# Redesigning a nanobody against a Liquorilactobacillus nucleotidyltransferase

The target, a nucleotidyltransferase family protein from Liquorilactobacillus (possibly one domain of it): MNNKQQLIKLLSQQAEIQEIFTILNQQQISEAVLCAGAVRNLVWDALTQQKYNILRENIDIIFADQSLSYENLLTKRAIITQKHSKYLWNIQNVCQNDAASHQPFGKTIESALTTIPETCSAVGISISVQGKFEIFAPFGLEDLFNLEVHPNPNWSTDTTKLAAYQRRLQWKNWSARWSNLKFFAK

The starting nanobody: QVQLVESGGGSVQPGESLRLSCQASGRISNLDSRAWYRQAPGKQRELVARIQRSGSAYYGDSAWGRFTISRDNTRNTVYLQMTSLNVEDTAVYYCNGYRPESDGGLIRTYYWGRGTQVTVSS

Modelled complex:
């Protein structure tokens, strides 16, 4: 079973993932992508025989809607978080600028995912209208399934971003949960 | 930078109550979601309760009708009122918070406190 097939199997076992996409569709956030920690940690928990609990994960959602205003996005976020407060929602429209940095997310799902600090975190999933899982992994799934943490390969000459990557690893302290992770500087 | 400080832990007898507090301070003190987790010896950390900035709350199975989470945004403090405590509630209790969604970022940053011990024994 290849890494993509194994990821789809793991996703199919998590009833909360279906609930999350149902919630998003009810607010007309279609073709949304659940990405980063929730997906990465599902794989790492499975590979290390730990129980996965999505309620302790960030629910990082990205979608692309060029027609949606930021004010309407804020309204959708408010409804979702009020009605479904058990999940820790982070919902971003990649057609808008990052509110903190004022820089664009890249306008597409794949471009946005290429800005994530680690290759193992640059992974996302969606559910098609036919109920089929779709996988987004612009840097592949190999590092994730090998328990390897590499910085974003586009950062190889950017000392500021590589330093931020190292600070992020320090704050995350992933080794406390997954002791056999291997960490790389490049 | 951001500091979450739990207080109110201690030793009690079964059936008694405790109120835990978690104050956030530092550069990012107005956190969106706040939560209490607990970890008993030999167990994984589990969600006890979560409260959004709006006041909307969720309770895990372990808090079943006995615990109440609340927040005071003017003091940047979150509380966990625990009643009808039993031996299975013995754990280290951690508070948790997340950076405001309005601060942007494709992925979230979260903060943990150091924990406060709650011991329920005869």
């Amino acid at each position: 079973m290849n890494n993509k097939q194994q990821l789809i199997k793991l996703l199919s076992q998590q009833a909360e993932i279906q609930e999350i996409f149902t919630i998003l569709n009810q607010q007309q956030i279609s073709e949304a992508v659940l990405c980063a920690g929730a997906v990465r940690n599902l794989v790492w928990d499975a590979l290390t025989q730990q129980k996965y609990n999505i309620l302790r994960e960030n629910i990082d959602i990205i979608f692309a809607d060029q027609s949606l205003s930021y004010e309407n996005l804020l309204t959708k976020r408010a409804i979702i978080t009020q009605k479904h407060s058990k999940y820790l929602w982070n919902i971003q429209n990649v057609c808008q600028n990052d509110a903190a940095s004022h820089q664009p997310f890249g306008k597409t799902i794949e471009s946005a995912l290429t800005t994530i600090p680690e290759t193992c975190s640059a992974v996302g999933i969606s559910i098609s209208v036919q109920g089929k899982f779709e996988i987004f992994a612009p840097f592949g799934l190999e590092d994730l399934f090998n328990l390897e943490v590499h910085p974003n390969p586009n950062w190889s000459t950017d000392t500021t971003k590589l330093a931020a990557y190292q600070r992020r690893l320090q704050w995350k302290n992933w080794s406390a949960r997954w002791s056999n992770l291997k960490f790389f500087a490049k | 930078q951001v500091q979450l400080v739990e207080s109110g832990g201690g030793s009690v007898q079964p059936g008694e109550s405790l109120r835990l507090s978690c104050q956030a301070s530092g550069r990012i003190s107005n956190l969106d979601s706040r939560a209490w987790y607990r970890q008993a010896p030999g167990k994984q950390r589990e969600l006890v309760a979560r409260i959004q900035r709006s006041g909307s709350a969720y309770y895990g199975d372990s808090a079943w009708g006995r615990f109440t989470i609340s927040r005071d945004n003017t003091r940047n403090t979150v509380y966990l009122q625990m009643t009808s405590l039993n031996v299975e509630d013995t754990a280290v209790y951690y508070c948790n918070g997340y950076r405001p969604e309005s601060d942007g970022g494709l992925i979230r940053t979260y903060y943990w406190g150091r924990g406060t011990q709650v011991t329920v024994s005869s």

The site spans target helices, loops and strands. The starting nanobody's CDR3 lies against the strands at target Asp60 and Asn90, near a hydrophobic patch formed by Ile62, Phe105, Ala112 and Ile116. Its CDR2 and framework meet the target around Leu55, Arg56 and Ser85.

All structures and binding outcomes here are computed, not measured. Numbering is sequential along each chain and follows no antibody scheme. Each candidate adds nanobody substitutions to the running best and is compared with it.

## R108P

Arg108, in CDR3, lies against target Asn90, and its backbone hydrogen-bonds to target Asp60. With proline here, predicted affinity decreases. No reliable pose emerges, so the cause is uncertain, but proline both removes the long side chain and constrains the backbone.

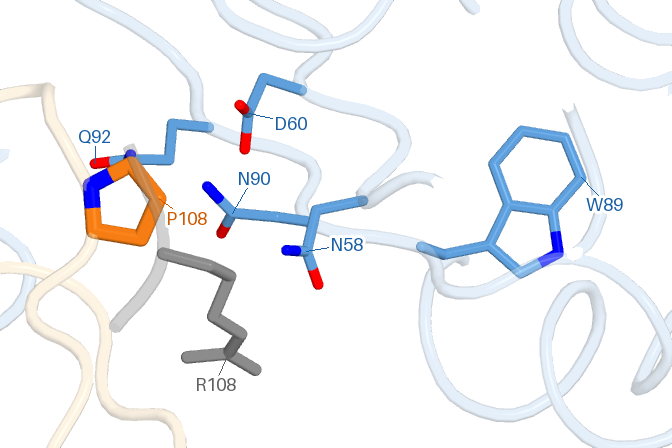
R108P near target Asp60 and Asn90, with the old side chain in gray, the new one in orange and target residues in blue. These views use one predicted model apiece and draw its polar contacts as dashes; the text goes by what most predictions agree on, which may be fewer bonds.

## L106G

Leu106, also in CDR3, rests on target Ile62, Phe105, Ala112 and Ile116, with a backbone hydrogen bond to Asn90. Glycine is predicted to be deleterious. The complex cannot be placed with confidence, though losing the side chain would presumably leave that hydrophobic patch uncovered.

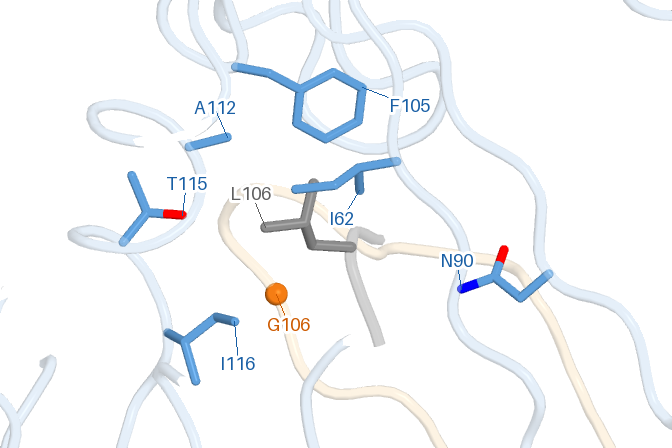
L106G laid onto the earlier pose, with target Ile62, Phe105, Ala112 and Ile116.

## A57T/R108P

This candidate pairs the proline at 108 with a substitution at CDR2 Ala57, whose backbone hydrogen-bonds to target Ser85. It underperforms in silico, with no dependable pose. R108P alone does likewise, so little can be said about threonine.

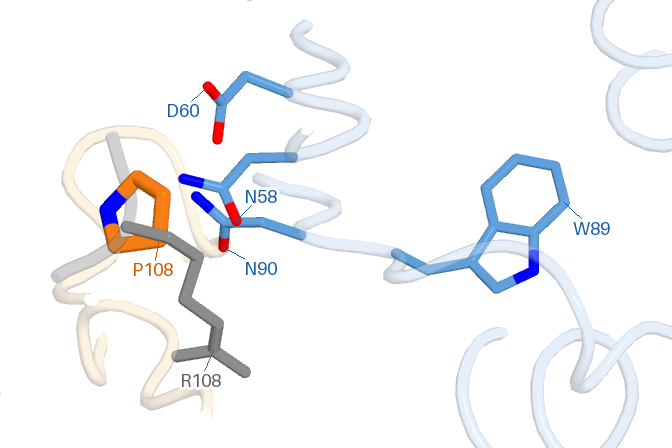
R108P laid onto the earlier pose, beside target Asn58, Asp60 and Asn90.

## L106T

Threonine offers a shorter, partly polar replacement for Leu106 on the target's hydrophobic patch. The modelled interaction gets weaker, and the pose is uncertain. Together with glycine, this suggests that the position needs leucine's reach and nonpolar surface.

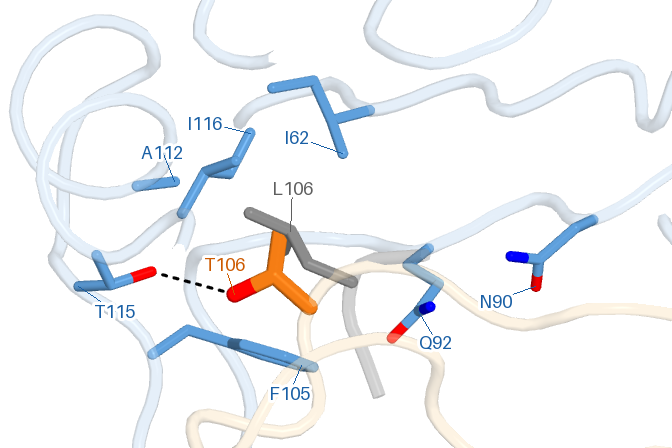
L106T among target Ile62, Phe105, Ala112 and Ile116.

## L106P/I107D

Two neighbouring hydrophobic residues change together: Leu106 on the patch, and Ile107, which contacts target Ala36, Asp60 and Ile116. Predicted affinity decreases, and no trustworthy pose is found. Losing leucine could be enough to account for this, leaving aspartate's own effect unknown.

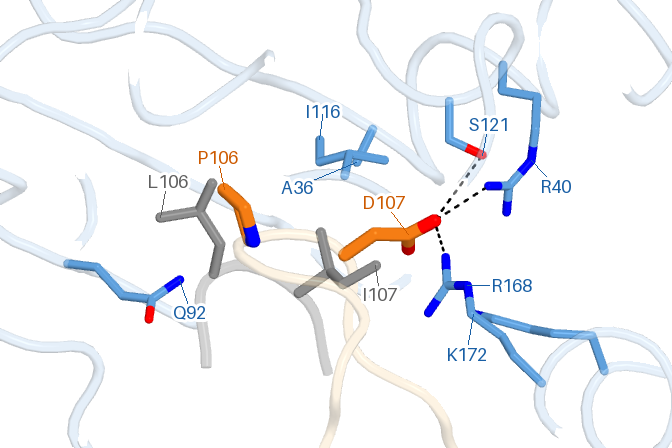
L106P/I107D with target Ala36, Arg40, Ile116, Arg168 and Lys172.

## Y98E/D103K

In CDR3, Tyr98 leans on target Leu88, while Asp103 only grazes target Asp98 and Ala100. The pair is predicted to be deleterious. Without a credible pose, the loss of the aromatic ring cannot be separated from the changes in charge.

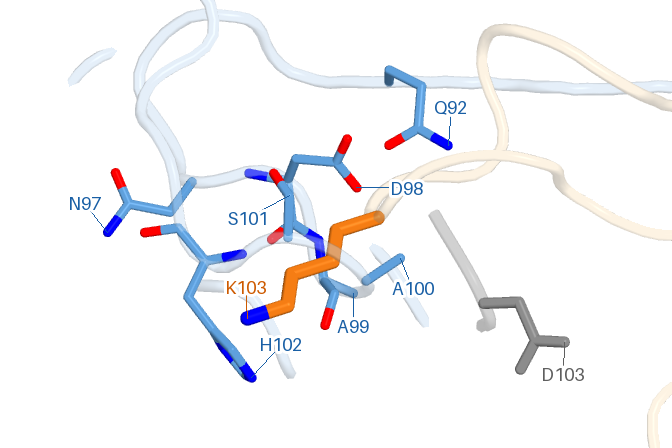
D103K laid onto the earlier pose, near target Asp98 and Ala100.

## Y58S

Tyr58, in CDR2, covers target Leu55 and Lys86. The serine candidate underperforms in silico and has no convincing pose. Serine is probably too small to replace the ring's contact surface. The starting nanobody remains the running best.

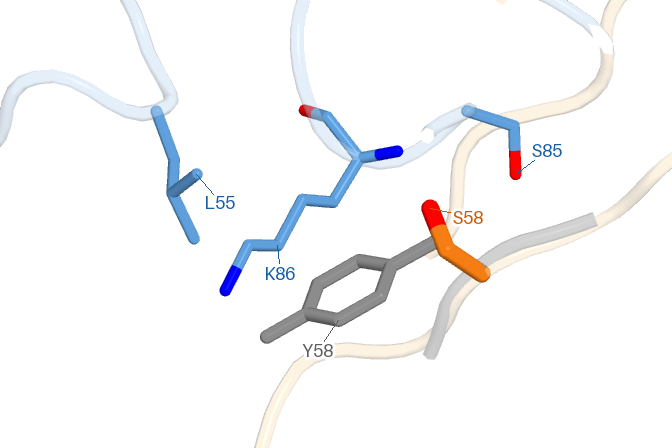
Y58S laid onto the earlier pose, beside target Leu55, Ser85 and Lys86.

## Y98R/Y110F

Tyr98, the contact with target Leu88, now becomes arginine. Tyr110, a CDR3 residue that only brushes target Asn58 and Lys172, loses its hydroxyl. Predicted affinity increases greatly, and both substitutions enter the running best.

Arg98 still touches target Leu88 and adds hydrogen bonds to Asn58 and the backbones of Leu88 and Trp89. Phe110 settles against target Glu57, Asn58 and Leu88. Nanobody Tyr111 also reaches target Trp171, while some CDR2 contacts disappear.

Arginine plausibly suits this spot because its long stem supplies packing and its tip donates hydrogen bonds, which glutamate cannot do. Neither substitution appears alone, however, so the credit belongs to the pair.

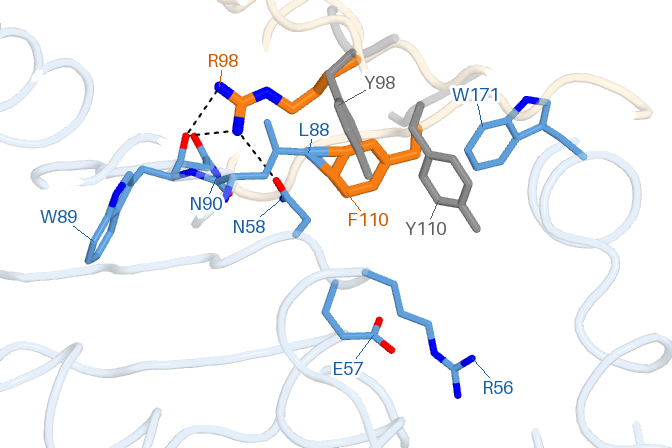
Y98R/Y110F with target Glu57, Asn58, Leu88 and Trp89.

## R98T/R108S

Both arginines are shortened. Arg98 bonds to target Asn58 and the Leu88–Trp89 backbone, while Arg108 bonds to target Asp60 through its backbone and both touches and hydrogen-bonds to Asn90. The modelled interaction gets weaker.

In a shifted pose, Thr98 has no stable partner. Ser108 keeps backbone bonding and contact with target Asn90, but loses the hydrogen bond to it. Threonine's short reach is a likely contributor, although either substitution could matter.

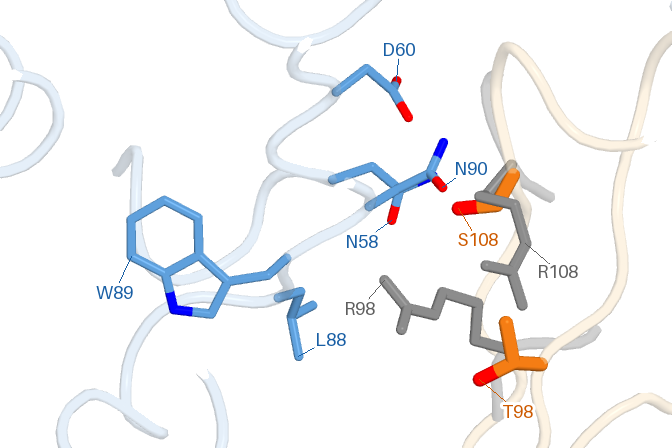
R98T/R108S near target Asn58, Asp60, Leu88 and Asn90.

## R50Q/N96A

Arg50, in CDR2, hydrogen-bonds to the backbones of target Leu55 and Lys86 and touches Leu88. Asn96, in CDR3, has no consistent target contact. Predicted affinity decreases with this pair.

Gln50 just skims target Ser85, and Ala96 makes no lasting contact. Nanobody Tyr37 and Tyr111 also lose interactions. The missing arginine bonds offer the simplest explanation, but an indirect effect of Ala96 remains possible.

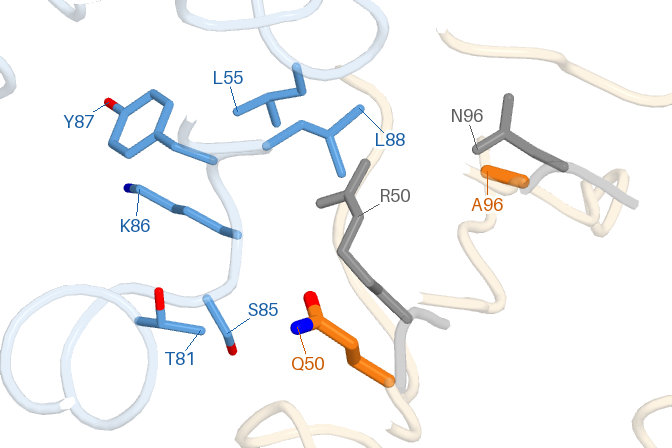
R50Q/N96A with target Leu55, Ser85, Lys86 and Leu88.

## R50G/I107M

Here Arg50 gives up the side chain that reaches the target backbone, and methionine replaces Ile107 against target Ala36, Asp60 and Ile116. The candidate underperforms in silico.

Met107 retains isoleucine's partners and adds target Pro117. Gly50 has no steady contact, and the pose moves, rearranging the framework contacts. That pattern points toward the loss of Arg50, without isolating it.

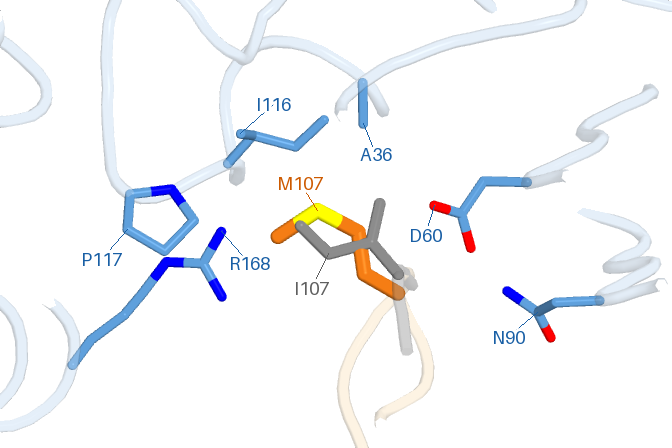
I107M beside target Ala36, Asp60, Ile116 and Pro117.

## I107D

Aspartate now replaces Ile107 on its own, putting a charge where there was packing against target Ala36, Asp60 and Ile116. The substitution is predicted to be beneficial and joins the running best.

The pose shifts, and Asp107 forms salt bridges with target Arg40, Arg168 and Lys172. It also hydrogen-bonds to the backbone of target Gly37, while its own backbone bonds to Arg168 and Lys172. Target Asp60 and Glu118 are close, but the positive cluster apparently outweighs their repulsion. Neither isoleucine nor methionine can pair with those charges.

The earlier L106P/I107D result therefore may have reflected the proline, though that candidate also lacked Arg98 and Phe110.

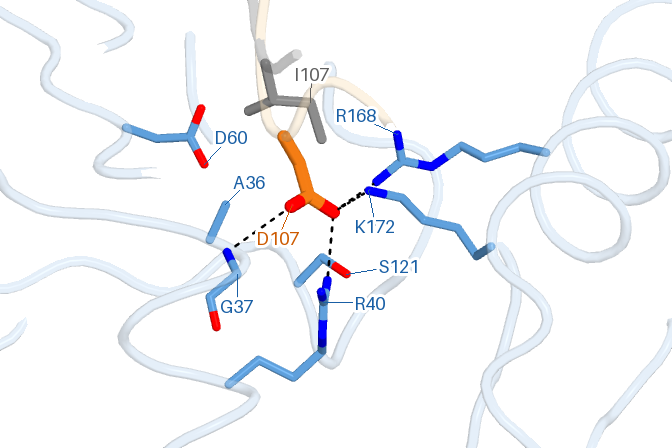
I107D with target Gly37, Arg40, Asp60, Arg168 and Lys172.

## R108P with Asp107 in place

In the new pose, Arg108 still rests on target Asn90, but its backbone bonds to Asn58 and Lys172. Proline makes the modelled interaction much weaker.

Pro108 keeps those backbone bonds and touches target Asn58 instead of Asn90. The pose moves, and nanobody Glu101 and Leu106 lose target Gln92, while Asp103 loses target Trp171. The arginine side chain may help hold the whole loop in position.

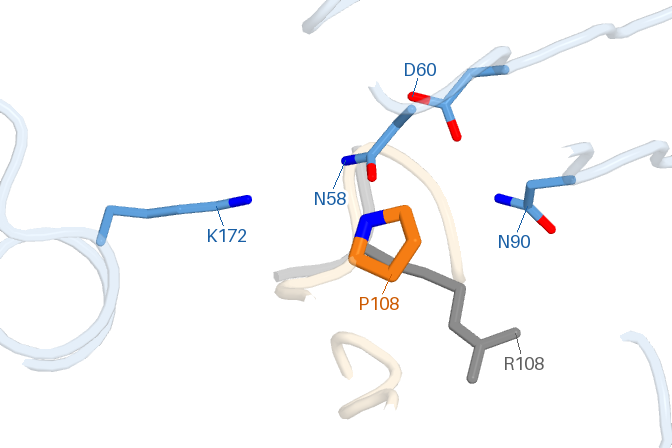
R108P beside target Asn58, Asp60, Asn90 and Lys172.

## L106P

Leu106 now sits against target Gln92, Phe105, Ala112 and Ile116. With proline, predicted affinity decreases sharply.

Pro106 contacts target Asp60 and Ile116 in an altered pose, leaving Phe105 and Ala112 behind. Like glycine and threonine, it probably cannot extend across the patch as leucine does.

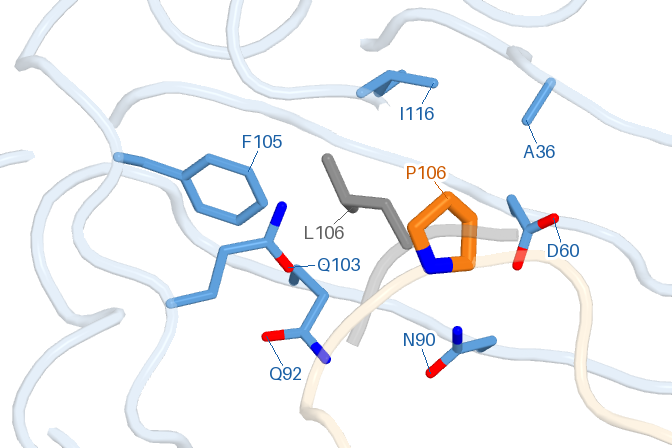
L106P with target Asp60, Gln92, Phe105 and Ile116.

## D103R/L106P

The same replacement of Leu106 is combined with a charge reversal at Asp103, which now touches target Trp171. This candidate underperforms in silico, though by less than L106P alone.

The pose shifts, with Arg103 against target Ala100 and Pro106 against target Ala36, Asp60 and Ile116. Much of the hydrophobic patch is again uncovered. The contacts do not clearly explain the smaller penalty.

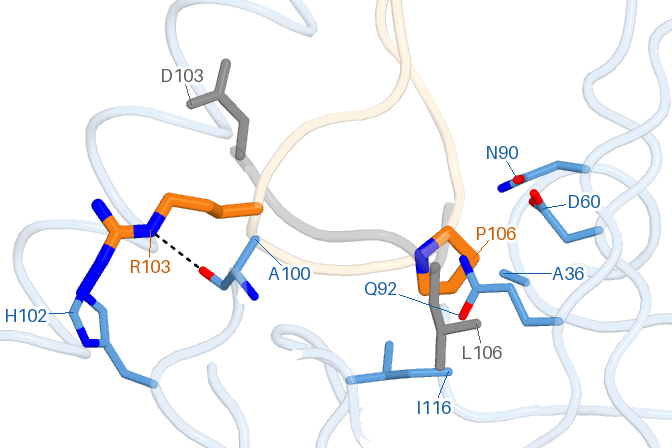
D103R/L106P near target Ala36, Asp60, Ala100 and Ile116.

## R108G

Glycine removes the Arg108 side chain from target Asn90 and makes the backbone more flexible. It is predicted to be strongly deleterious.

The backbone bonds to target Asn58 and Lys172 survive, but the Asn90 contact goes, and the same loop contacts with target Gln92 and Trp171 vanish as with proline. Since rigid and flexible replacements fare alike, the missing side chain is the likelier cause.

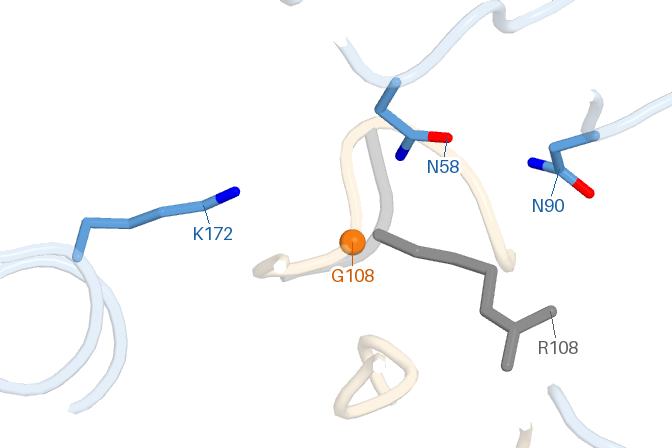
R108G with target Asn58, Asn90 and Lys172.

## R50K

Arg50 now has only glancing contact with target Thr81 and Leu88, and lysine preserves its charge. Predicted affinity decreases.

Lys50 finds no regular partner. Elsewhere, nanobody Arg98 loses its bonds to target Asn58 and Trp89, and Glu101 loses its bond to target Gln92. Direct contacts at 50 explain little here, so arginine may support the interface indirectly.

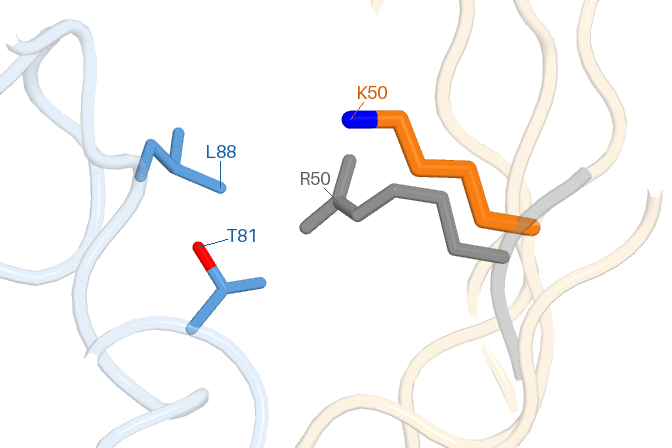
R50K near target Thr81 and Leu88.

## D103R/R108P

These substitutions replace Asp103, against target Trp171, and Arg108, against target Asn90. The modelled interaction gets far weaker.

Arg103 makes only marginal contacts. Pro108 touches target Asn58 and retains the backbone bond to Lys172. Nanobody Glu101 gains a salt bridge with target Arg168 but loses Gln92. R108P alone carries a large penalty, so it could account for this one.

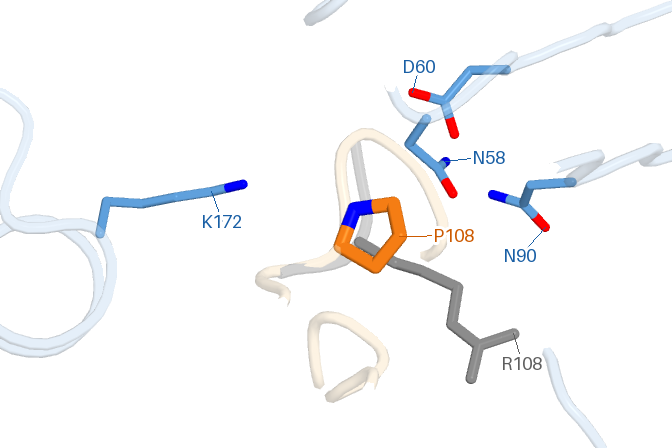
R108P among target Asn58, Asp60, Asn90 and Lys172.

## The best design: Y98R/I107D/Y110F

The best design overall carries three CDR3 substitutions. It far outperforms the starting nanobody in silico, and its interface is predicted with confidence.

Its sequence: QVQLVESGGGSVQPGESLRLSCQASGRISNLDSRAWYRQAPGKQRELVARIQRSGSAYYGDSAWGRFTISRDNTRNTVYLQMTSLNVEDTAVYYCNGRRPESDGGLDRTFYWGRGTQVTVSS

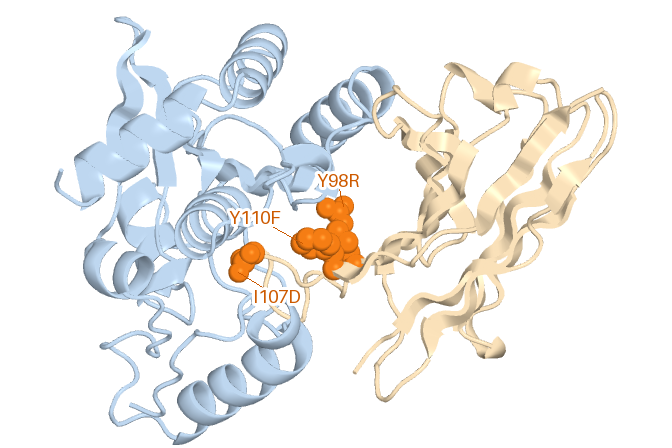
The whole complex, with the target in pale blue, the nanobody in pale orange and the side chains that differ from the start as orange spheres.

## What this target wants from a binder

The predictions favor an interface carried by CDR3, especially nanobody positions 106 to 108. Position 106 calls for a sizeable hydrophobic side chain, leucine among those tried, on target Phe105, Ala112 and Ile116. Position 107 favors aspartate, facing target Arg40, Arg168 and Lys172. Position 108 favors arginine against target Asn90, as its backbone bonds alone appear insufficient.

Near target Asn58 and Leu88, the models prefer a long hydrogen-bond donor at nanobody position 98 together with an aromatic ring at 110, supplied by arginine and phenylalanine. In CDR2, they favor keeping Arg50, even where its direct contact is faint, and Tyr58, although that was tested only in the starting design.

The substitutions to avoid, by these predictions, are small residues or proline at 106, glycine or proline at 108, and even the conservative lysine at 50. Shortening Arg98 or reversing the charge at 103 also looks unpromising, but those changes were tested only alongside others.